User: The site on the cell division inhibitor SulA poses a mixed chemical problem: a strand edge offers backbone hydrogen bonds, tryptophans and small nonpolar residues offer surface to bury, and arginines add positive charge. How does this minibinder meet it?

Target: MRYNYPHASHELADNTLPHHDDSNLSNDDFASLMPRIQSLALRTKQWVTVIGGNRDAIQQLVNAGVSRARIRWVAGRDADQREWATEQALLAATSSVVLSFLGDFSSPRVAQRLKMASKVSATHSFIFHEQPSQSPLH

Starting binder: MTFTTLLTIMDADGNALAKVLEDENGNVYLEPNVDDPEELRKLLRFGSRFARAYQYEMELERREARSGGRRRR

The predicted pose of the binder on its target:
């Protein structure tokens, strides 16, 4: 599936991106991207940093094999703070992967700014426009 | 001195590992909550980025408010 399953990828035209770090990802993308997130997270011993999200998203990372001890979590109070915190987490260069659940769509300017922060810091990012779905019965 | 919590850095369970604080004068601090020296060193490296950048952003906002609110990219 991974080799025959094209996502919103810039495989065809854009070689200015060092990796798949598309902005405005959805919750469906989170589930389908988990194997890649895990792969990138395990490339180093650095942290996996989560901006926003919920306990269910953290648990999904753990279930995929990310050690709890490597996870750092910043909730952020609103989409603007989460956007700012995402940039700072990337530029700190202390994480293998930064996952960000902004709760709002990123403008092209914001998306480019975060892409540049990811590139400069050599830190992979996955930026979602939603908060994750919750399982209220668990 | 009165502090406002701007941001909390947590572990996977949601326990606070550090807080970014602002005092009434607008100064920003990082307050870690770990005893292990190696974890403290890593947390300070990570968290200091937030504190310094937050201080800088607040300073820019104050300057732009005085100059008519125009923002730079």
């Amino acid at each position: 599936m991974r080799y025959n399953y094209p996502h919103a990828s810039h495989e065809l035209a854009d070689n200015t991106l060092p990796h798949h770090d598309d902005s405005n990802l959805s919750n469906d993308d989170f589930a389908s991207l988990m194997p890649r997130i895990q792969s990138l997270a395990l490339r180093t011993k650095q942290w996996v940093t989560v901006i926003g999200g919920n306990r269910d998203a953290i648990q999904q990372l753990v279930n995929a094999g990310v050690s709890r001890a490597r996870i750092r979590w910043v909730a952020g109070r609103d989409a603007d703070q989460r956007e700012w915190a995402t940039e700072q987490a990337l530029l700190a260069a202390t994480s293998s992967v930064v996952l960000s659940f902004l709760g709002d769509f990123s403008s092209p300017r914001v998306a480019q700014r975060l892409k540049m922060a990811s590139k400069v810091s050599a830190t992979h990012s996955f930026i979602f426009h939603e908060q994750p779905s919750q399982s209220p019965l668990h | 001195m009165t502090f406002t919590t701007l941001l909390t850095i947590m572990d996977a369970d949601g326990n606070a590992l550090a807080k970014v604080l602002e005092d009434e004068n607008g100064n920003v601090y990082l307050e870690p909550n770990v005893d292990d020296p190696e974890e403290l060193r890593k947390l300070l490296r990570f968290g200091s980025r937030f504190a310094r950048a937050y201080q800088y952003e607040m300073e820019l906002e104050r300057r732009e408010a005085r100059s008519g609110g125009r923002r730079r990219r």

Reply: All structures and binding outcomes here come from computed models of the complex, not from measurements. The binder's first strand pairs with target W73 through M10. Its helix lays F46, F50 and Y54 across a surface that includes target W47, W84 and A89, while its D13 and E39 form salt bridges with target R68 and R72, respectively.

User: In the first trial, should I expect D13->W/L17->Y to leave binding intact, or change it?

Reply: Change it, for the worse, according to the prediction. Binder W13 keeps the backbone hydrogen bond to target R55 but replaces the salt bridge to R68 with packing. Binder Y17 adds contact with target W47 and a hydrogen bond to R72. These gains may not repay the lost charge pair. The starting design remains the current lead.

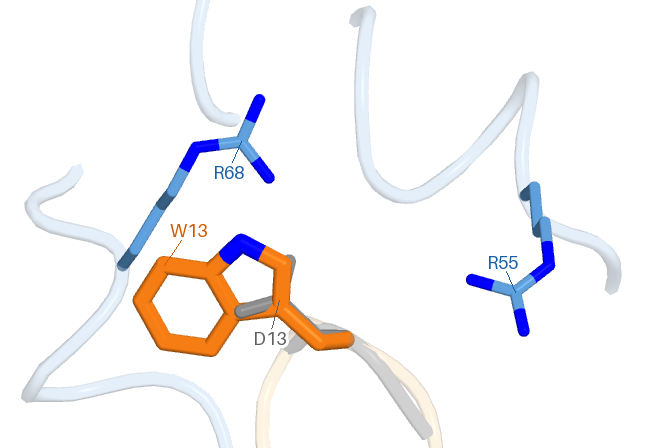
D13->W beside target R55 and R68, with the old side chain gray, the new one orange and target residues blue. Throughout, dashed lines are the polar contacts of just the one model drawn; a bond that most other predictions lack is treated as absent in the text.

User: Assess whether L6->P/Q55->M is likely to gain or lose affinity.

Reply: It is predicted to gain affinity. Proline keeps leucine's backbone hydrogen bond to target Q81, and binder position 55 has no lasting contact either way. Binder L7 now rests against target W84, which may help, though neither substitution can be credited alone. Both carry forward.

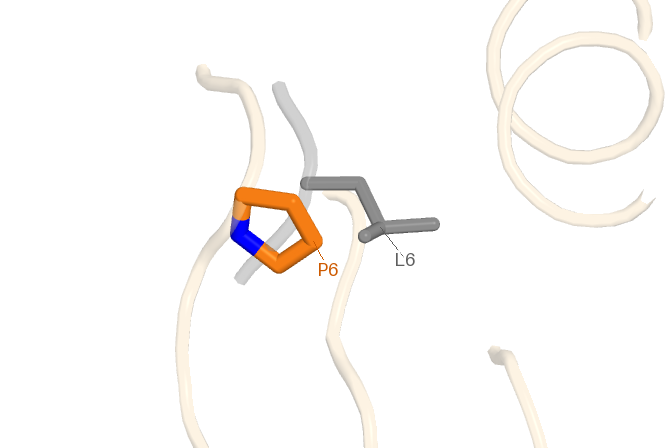
L6->P, with no target residue near enough to draw.

User: Can you tell me whether M10->F/A12->F damages the interface?

Reply: Yes, predicted binding suffers, so neither is kept. Binder F10 preserves the backbone pairing and packing with target W73. Binder F12 reaches beyond alanine's partners, target R68 and I71, to I58, Q59 and V62, and its backbone bonds to target R55 as that of binder D13 lets go. The added bulk may disturb the loop.

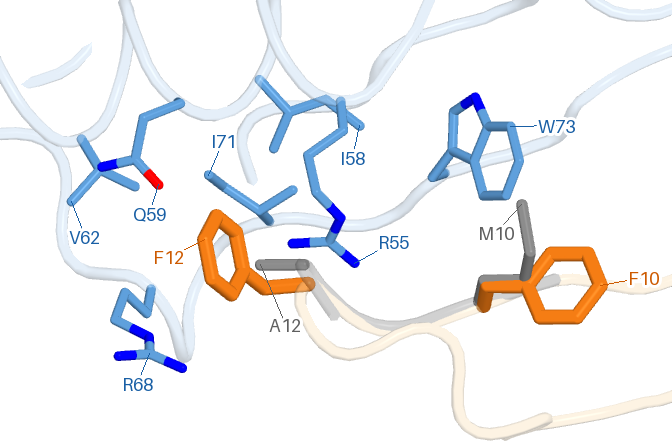
M10->F/A12->F among target R55, I58, Q59, V62, R68, I71 and W73.

User: Predict the effect of P6->L/E24->D/A65->R on complex formation.

Reply: It is predicted to be about unaffected, and the current lead stays. Binder position 6 still bonds to target Q81, while 24 and 65 remain outside the interface. Elsewhere, binder E39 gains a hydrogen bond to target W47, and binder K42 and R45 reach target T94, perhaps offsetting packing lost by binder L7 and F46.

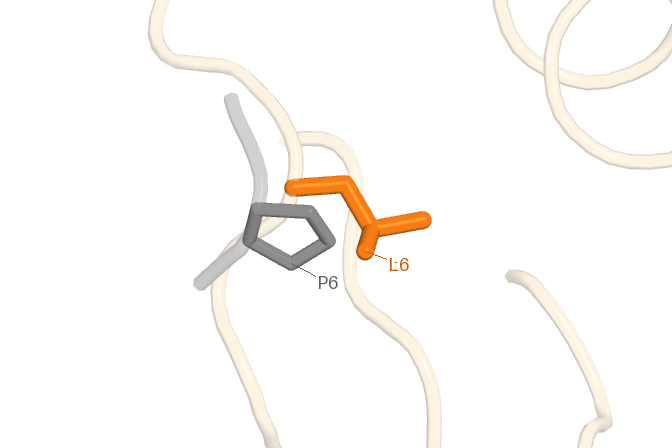
P6->L, with no target residue within drawing range.

User: Is L7->A/L43->K predicted to strengthen or weaken binding?

Reply: It is predicted to weaken it greatly, and is dropped. Binder L7 lies against target V74, Q81 and W84, whereas alanine only grazes the surface. Binder K43 keeps contact with target W47 and adds a backbone hydrogen bond, but the binder shifts and loses its salt bridge to target R72. Lost nonpolar bulk and the new charge could both contribute.

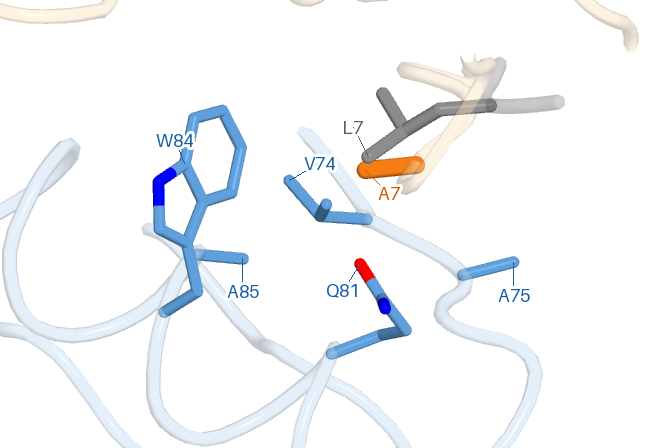
L7->A near target V74, A75, Q81, W84 and A85.

User: Should I expect M10->I/G14->M to preserve binding, or alter it?

Reply: Expect it to stay about intact, with no change of lead. Binder I10 pairs with target W73 as methionine does, plausibly because that bond uses the main chain. Binder M14 settles against target R55 and W73, which glycine only brushes, but binder D13 loses its backbone bond to target R55.

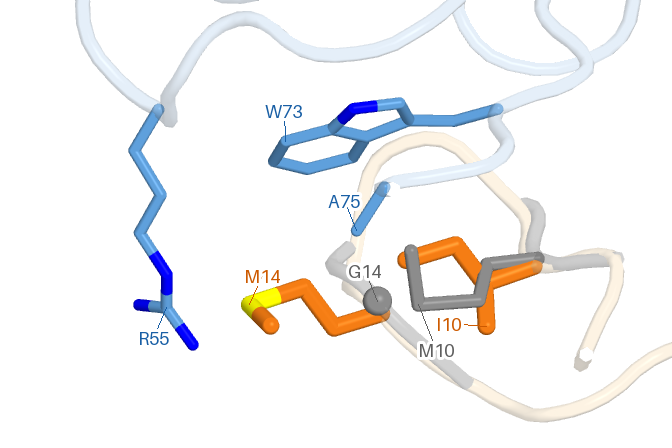
M10->I/G14->M beside target R55, W73 and A75.

User: Assess whether A53->K/R73->L is likely to raise or lower affinity.

Reply: Predicted affinity rises, making this the current lead. Binder K53 meets target W84 and Q88, as alanine does, and the binder's terminal residue 73 stays unengaged. Lysine's long chain may cover the tryptophan better, but the unchanged partners do not establish a cause.

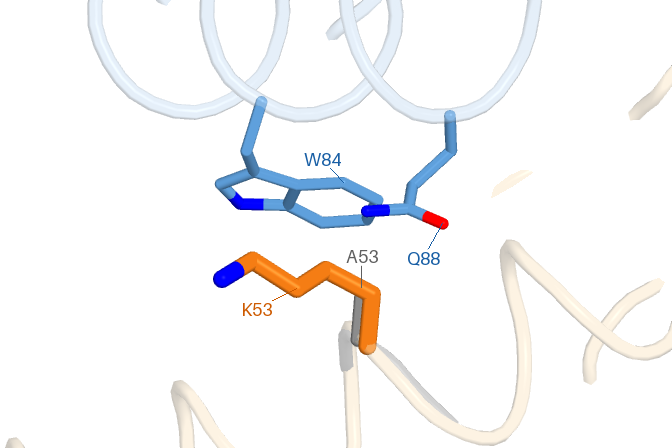
A53->K beside target W84 and Q88.

User: Could you tell me whether K53->F/Y54->T harms the interface?

Reply: Yes, binding is expected to suffer, so the pair is set aside. Both binder positions lose contact with target W84, as does binder E57, and F53 also misses target Q88. The salt bridge to target R72 goes too. Uncovering the tryptophan is a plausible cost, despite new contacts along the binder's first strand.

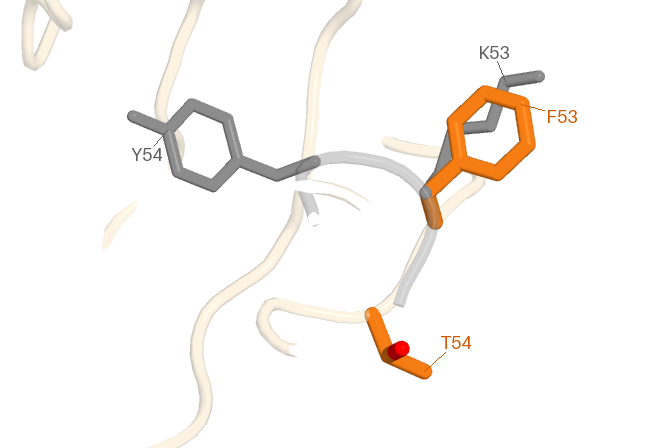
K53->F/Y54->T, with the old binder laid onto the new pose and no target residue close enough to draw.

User: Predict how K53->A/M55->R affects complex formation.

Reply: It is predicted to be disfavoured, and the current lead holds. Binder A53 still touches target W84 and Q88, and binder R55 finds no regular partner, but binder E57 slips off target W84. This fits a preference for lysine at 53, without isolating it.

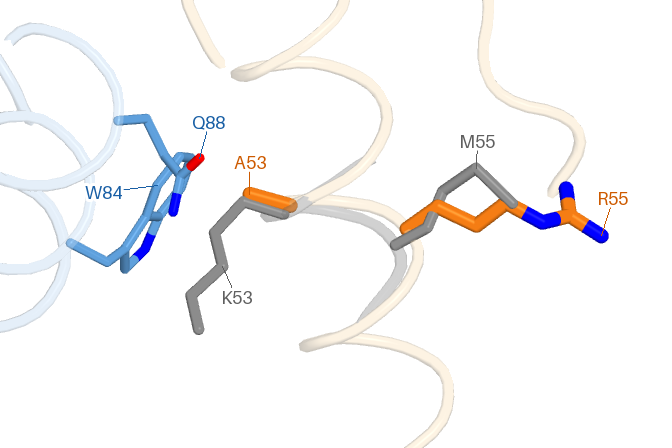
K53->A/M55->R, with target W84 and Q88.

User: Is D23->A/G47->A/L73->R predicted to tighten or loosen binding?

Reply: It is predicted to loosen it sharply, and none is retained. These binder positions make no persistent target contact before or after. Binder E57 again leaves target W84, but the contacts do not explain so large a drop.

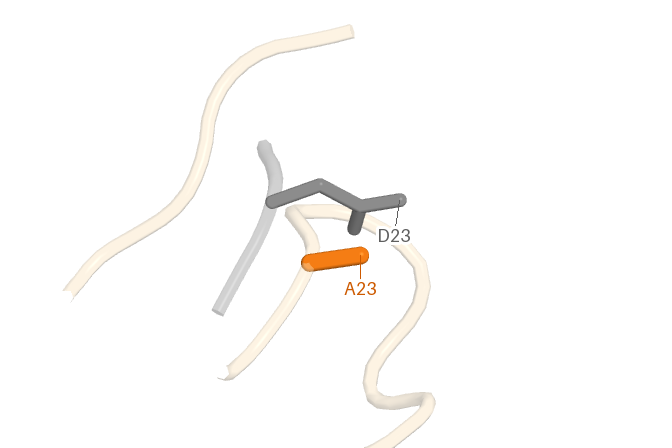
D23->A, with no target residue near enough to show.

User: Should I expect L43->F/R45->G to leave binding as it is?

Reply: No, expect a large change for the worse, so the current lead stays. Binder F43 extends from target W47 to T49, R72 and V74, while binder position 45 only skims the target either way. The pose moves, breaking binder E39's salt bridge to target R72 and binder R49's hydrogen bond to target Q88. The ring may crowd this patch, and glycine may destabilize the helix.

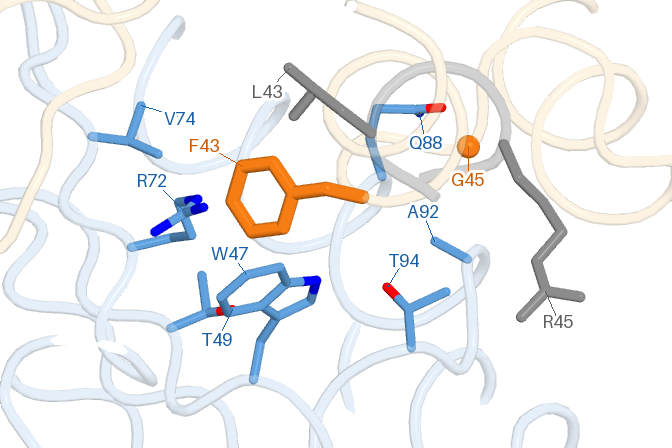
L43->F/R45->G near target W47, T49, R72, V74, Q88 and A92, with the old binder laid onto the new pose.

User: Assess whether E39->K/L43->F is likely to gain or lose affinity.

Reply: It is predicted to lose a great deal, and is discarded. Binder E39 bonds to target W47 and pairs with R72; lysine does neither, and its charge suits an arginine neighbour poorly. Binder F43 again reaches target R72, while binder L17 loses hold of it. Charge reversal, crowding or both could be responsible.

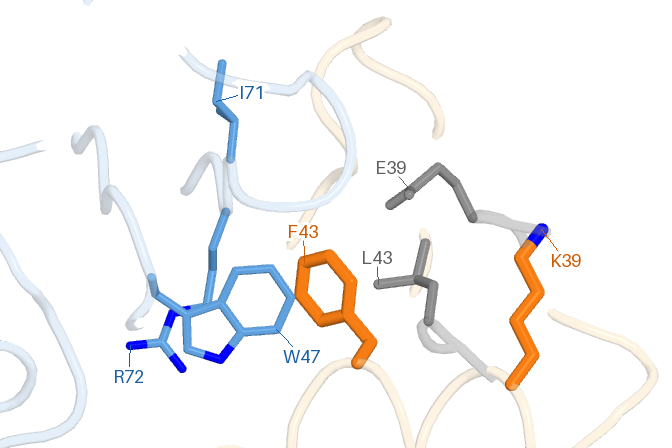
E39->K/L43->F near target W47, I71 and R72, with the old binder laid onto the new pose.

User: Would you be able to say whether L17->T/E61->A damages the interface?

Reply: Yes, modelled binding suffers badly, so neither carries forward. Binder T17 gives up leucine's contact with target R72, and binder E39's salt bridge to that arginine disappears. Binder position 61 stays outside the interface. Leucine may help hold the arginine in place for pairing.

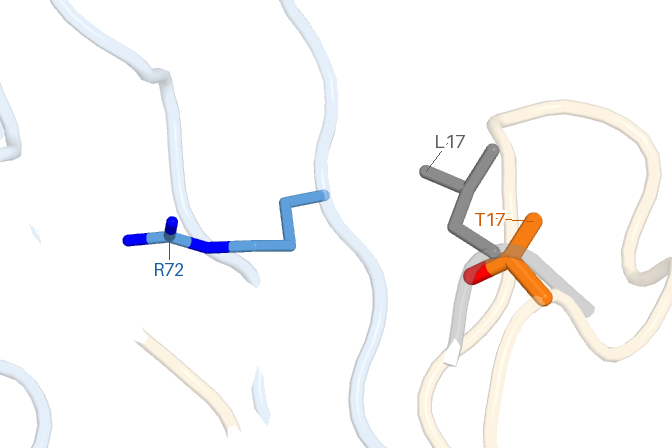
L17->T beside target R72.

User: Predict the outcome of M10->G/L17->R/E57->D for complex formation.

Reply: It is predicted to be strongly disfavoured, leaving the current lead in place. Binder G10 keeps the backbone bond to target W73 but has no side chain to cover it. Binder R17 still touches target R72, now bringing like charges together, and the shorter binder D57 scarcely reaches target W84. Any of these could hurt.

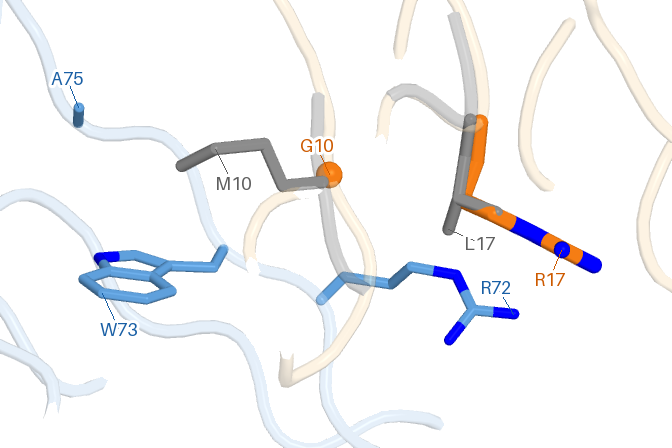
M10->G/L17->R beside target R72, W73 and A75.

User: Is P6->L/K53->A/L60->E predicted to strengthen or weaken binding?

Reply: It is predicted to weaken it, and is not adopted. Binder L6 keeps the backbone bond to target Q81, and binder position 60 remains unengaged. Binder A53 retains target Q88 but loses W84, again suggesting that lysine's reach matters.

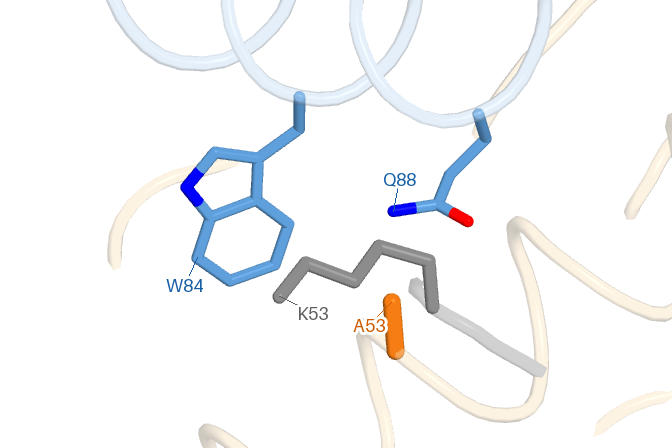
K53->A beside target W84 and Q88.

User: Should I expect D13->G/L17->A/Y54->A to leave binding intact, or change it?

Reply: Change it, much for the worse in the prediction, so the current lead stands. Binder G13 keeps the backbone bond to target R55 but forfeits the salt bridge to R68. Binder A17 hardly meets target R72, and binder A54 and E57 come away from target W84. Trimming these side chains probably weakens several patches at once.

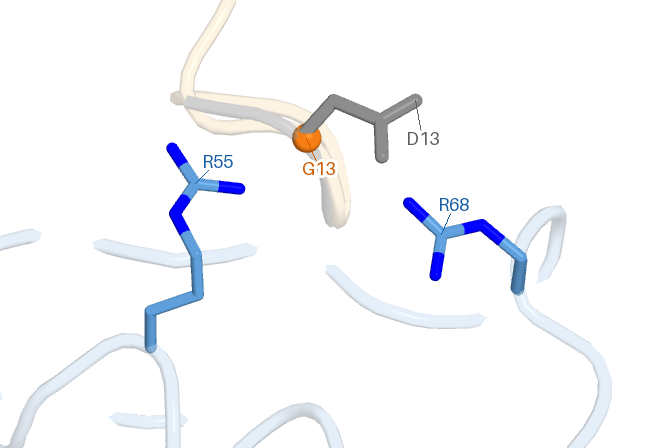
D13->G beside target R55 and R68.

User: Assess whether P6->L/M58->R/L73->R is likely to gain or lose affinity.

Reply: It is predicted to gain affinity, and becomes the current lead. Binder L6 loses the backbone bond to target Q81 and only brushes that region, while binder F50 gains contact with the same glutamine. Binder positions 58 and 73 have no lasting partners before or after, so the contacts leave the gain largely unexplained.

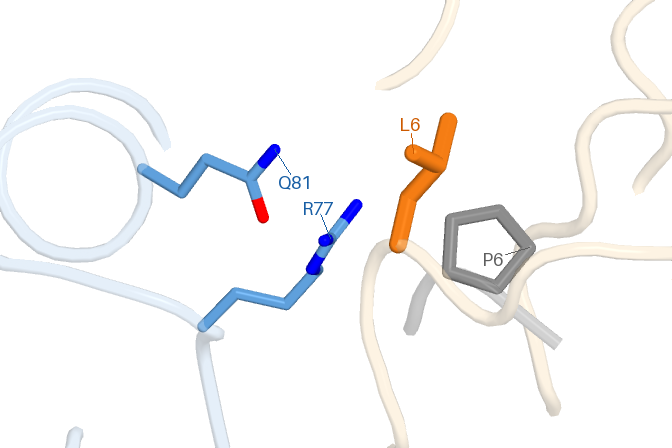
P6->L near target R77 and Q81.

User: Which design is best overall?

Reply: That last one: MTFTTLLTIMDADGNALAKVLEDENGNVYLEPNVDDPEELRKLLRFGSRFARKYMYERELERREARSGGRRRR

Its predicted binding is far better than the starting design's, and its interface is modelled with confidence. Binder positions 6 and 73 have reverted, leaving A53->K/Q55->M/M58->R. Of these, only K53 consistently touches the target, lying against its W84 and Q88 and forming a salt bridge with its E87, although the like charge of target R113 is close.

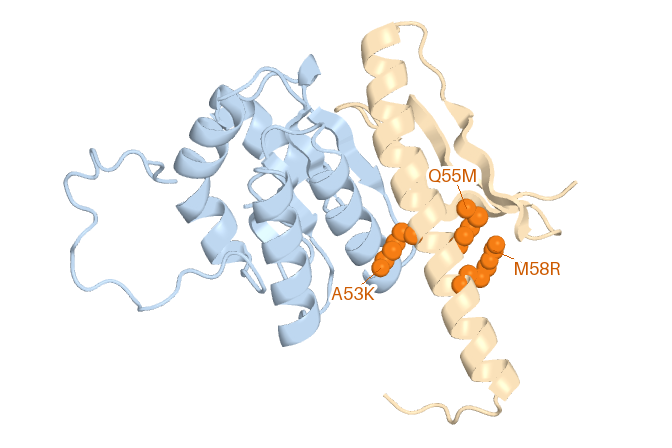
The final complex, with the target pale blue, the binder pale orange and side chains that differ from the start as orange spheres.

User: What does this target want from a binder?

Reply: The predictions favour a strand whose backbone pairs with target A75 and W73 through binder positions 8 and 10, with leucine at 7 and a nonpolar side chain such as methionine or isoleucine at 10. They favour acidic binder residues at 13 and 39 facing target R68 and R72, with binder leucines at 17 and 43 against target R72 and W47. On the binder's helix, aromatic F46 and F50 cover the surface around target A85, binder R49 bonds to target Q88, and binder K53, Y54 and E57 surround target W84.

Because substitutions come in groups, individual preferences remain inferences. The predictions argue against shrinking binder positions 7, 17 or 54, placing positive charge at 17, 39 or 43, and adding aromatic bulk at 12, 13 or 43. Extra contact tends not to pay when it costs a salt bridge to a target arginine or uncovers target W84.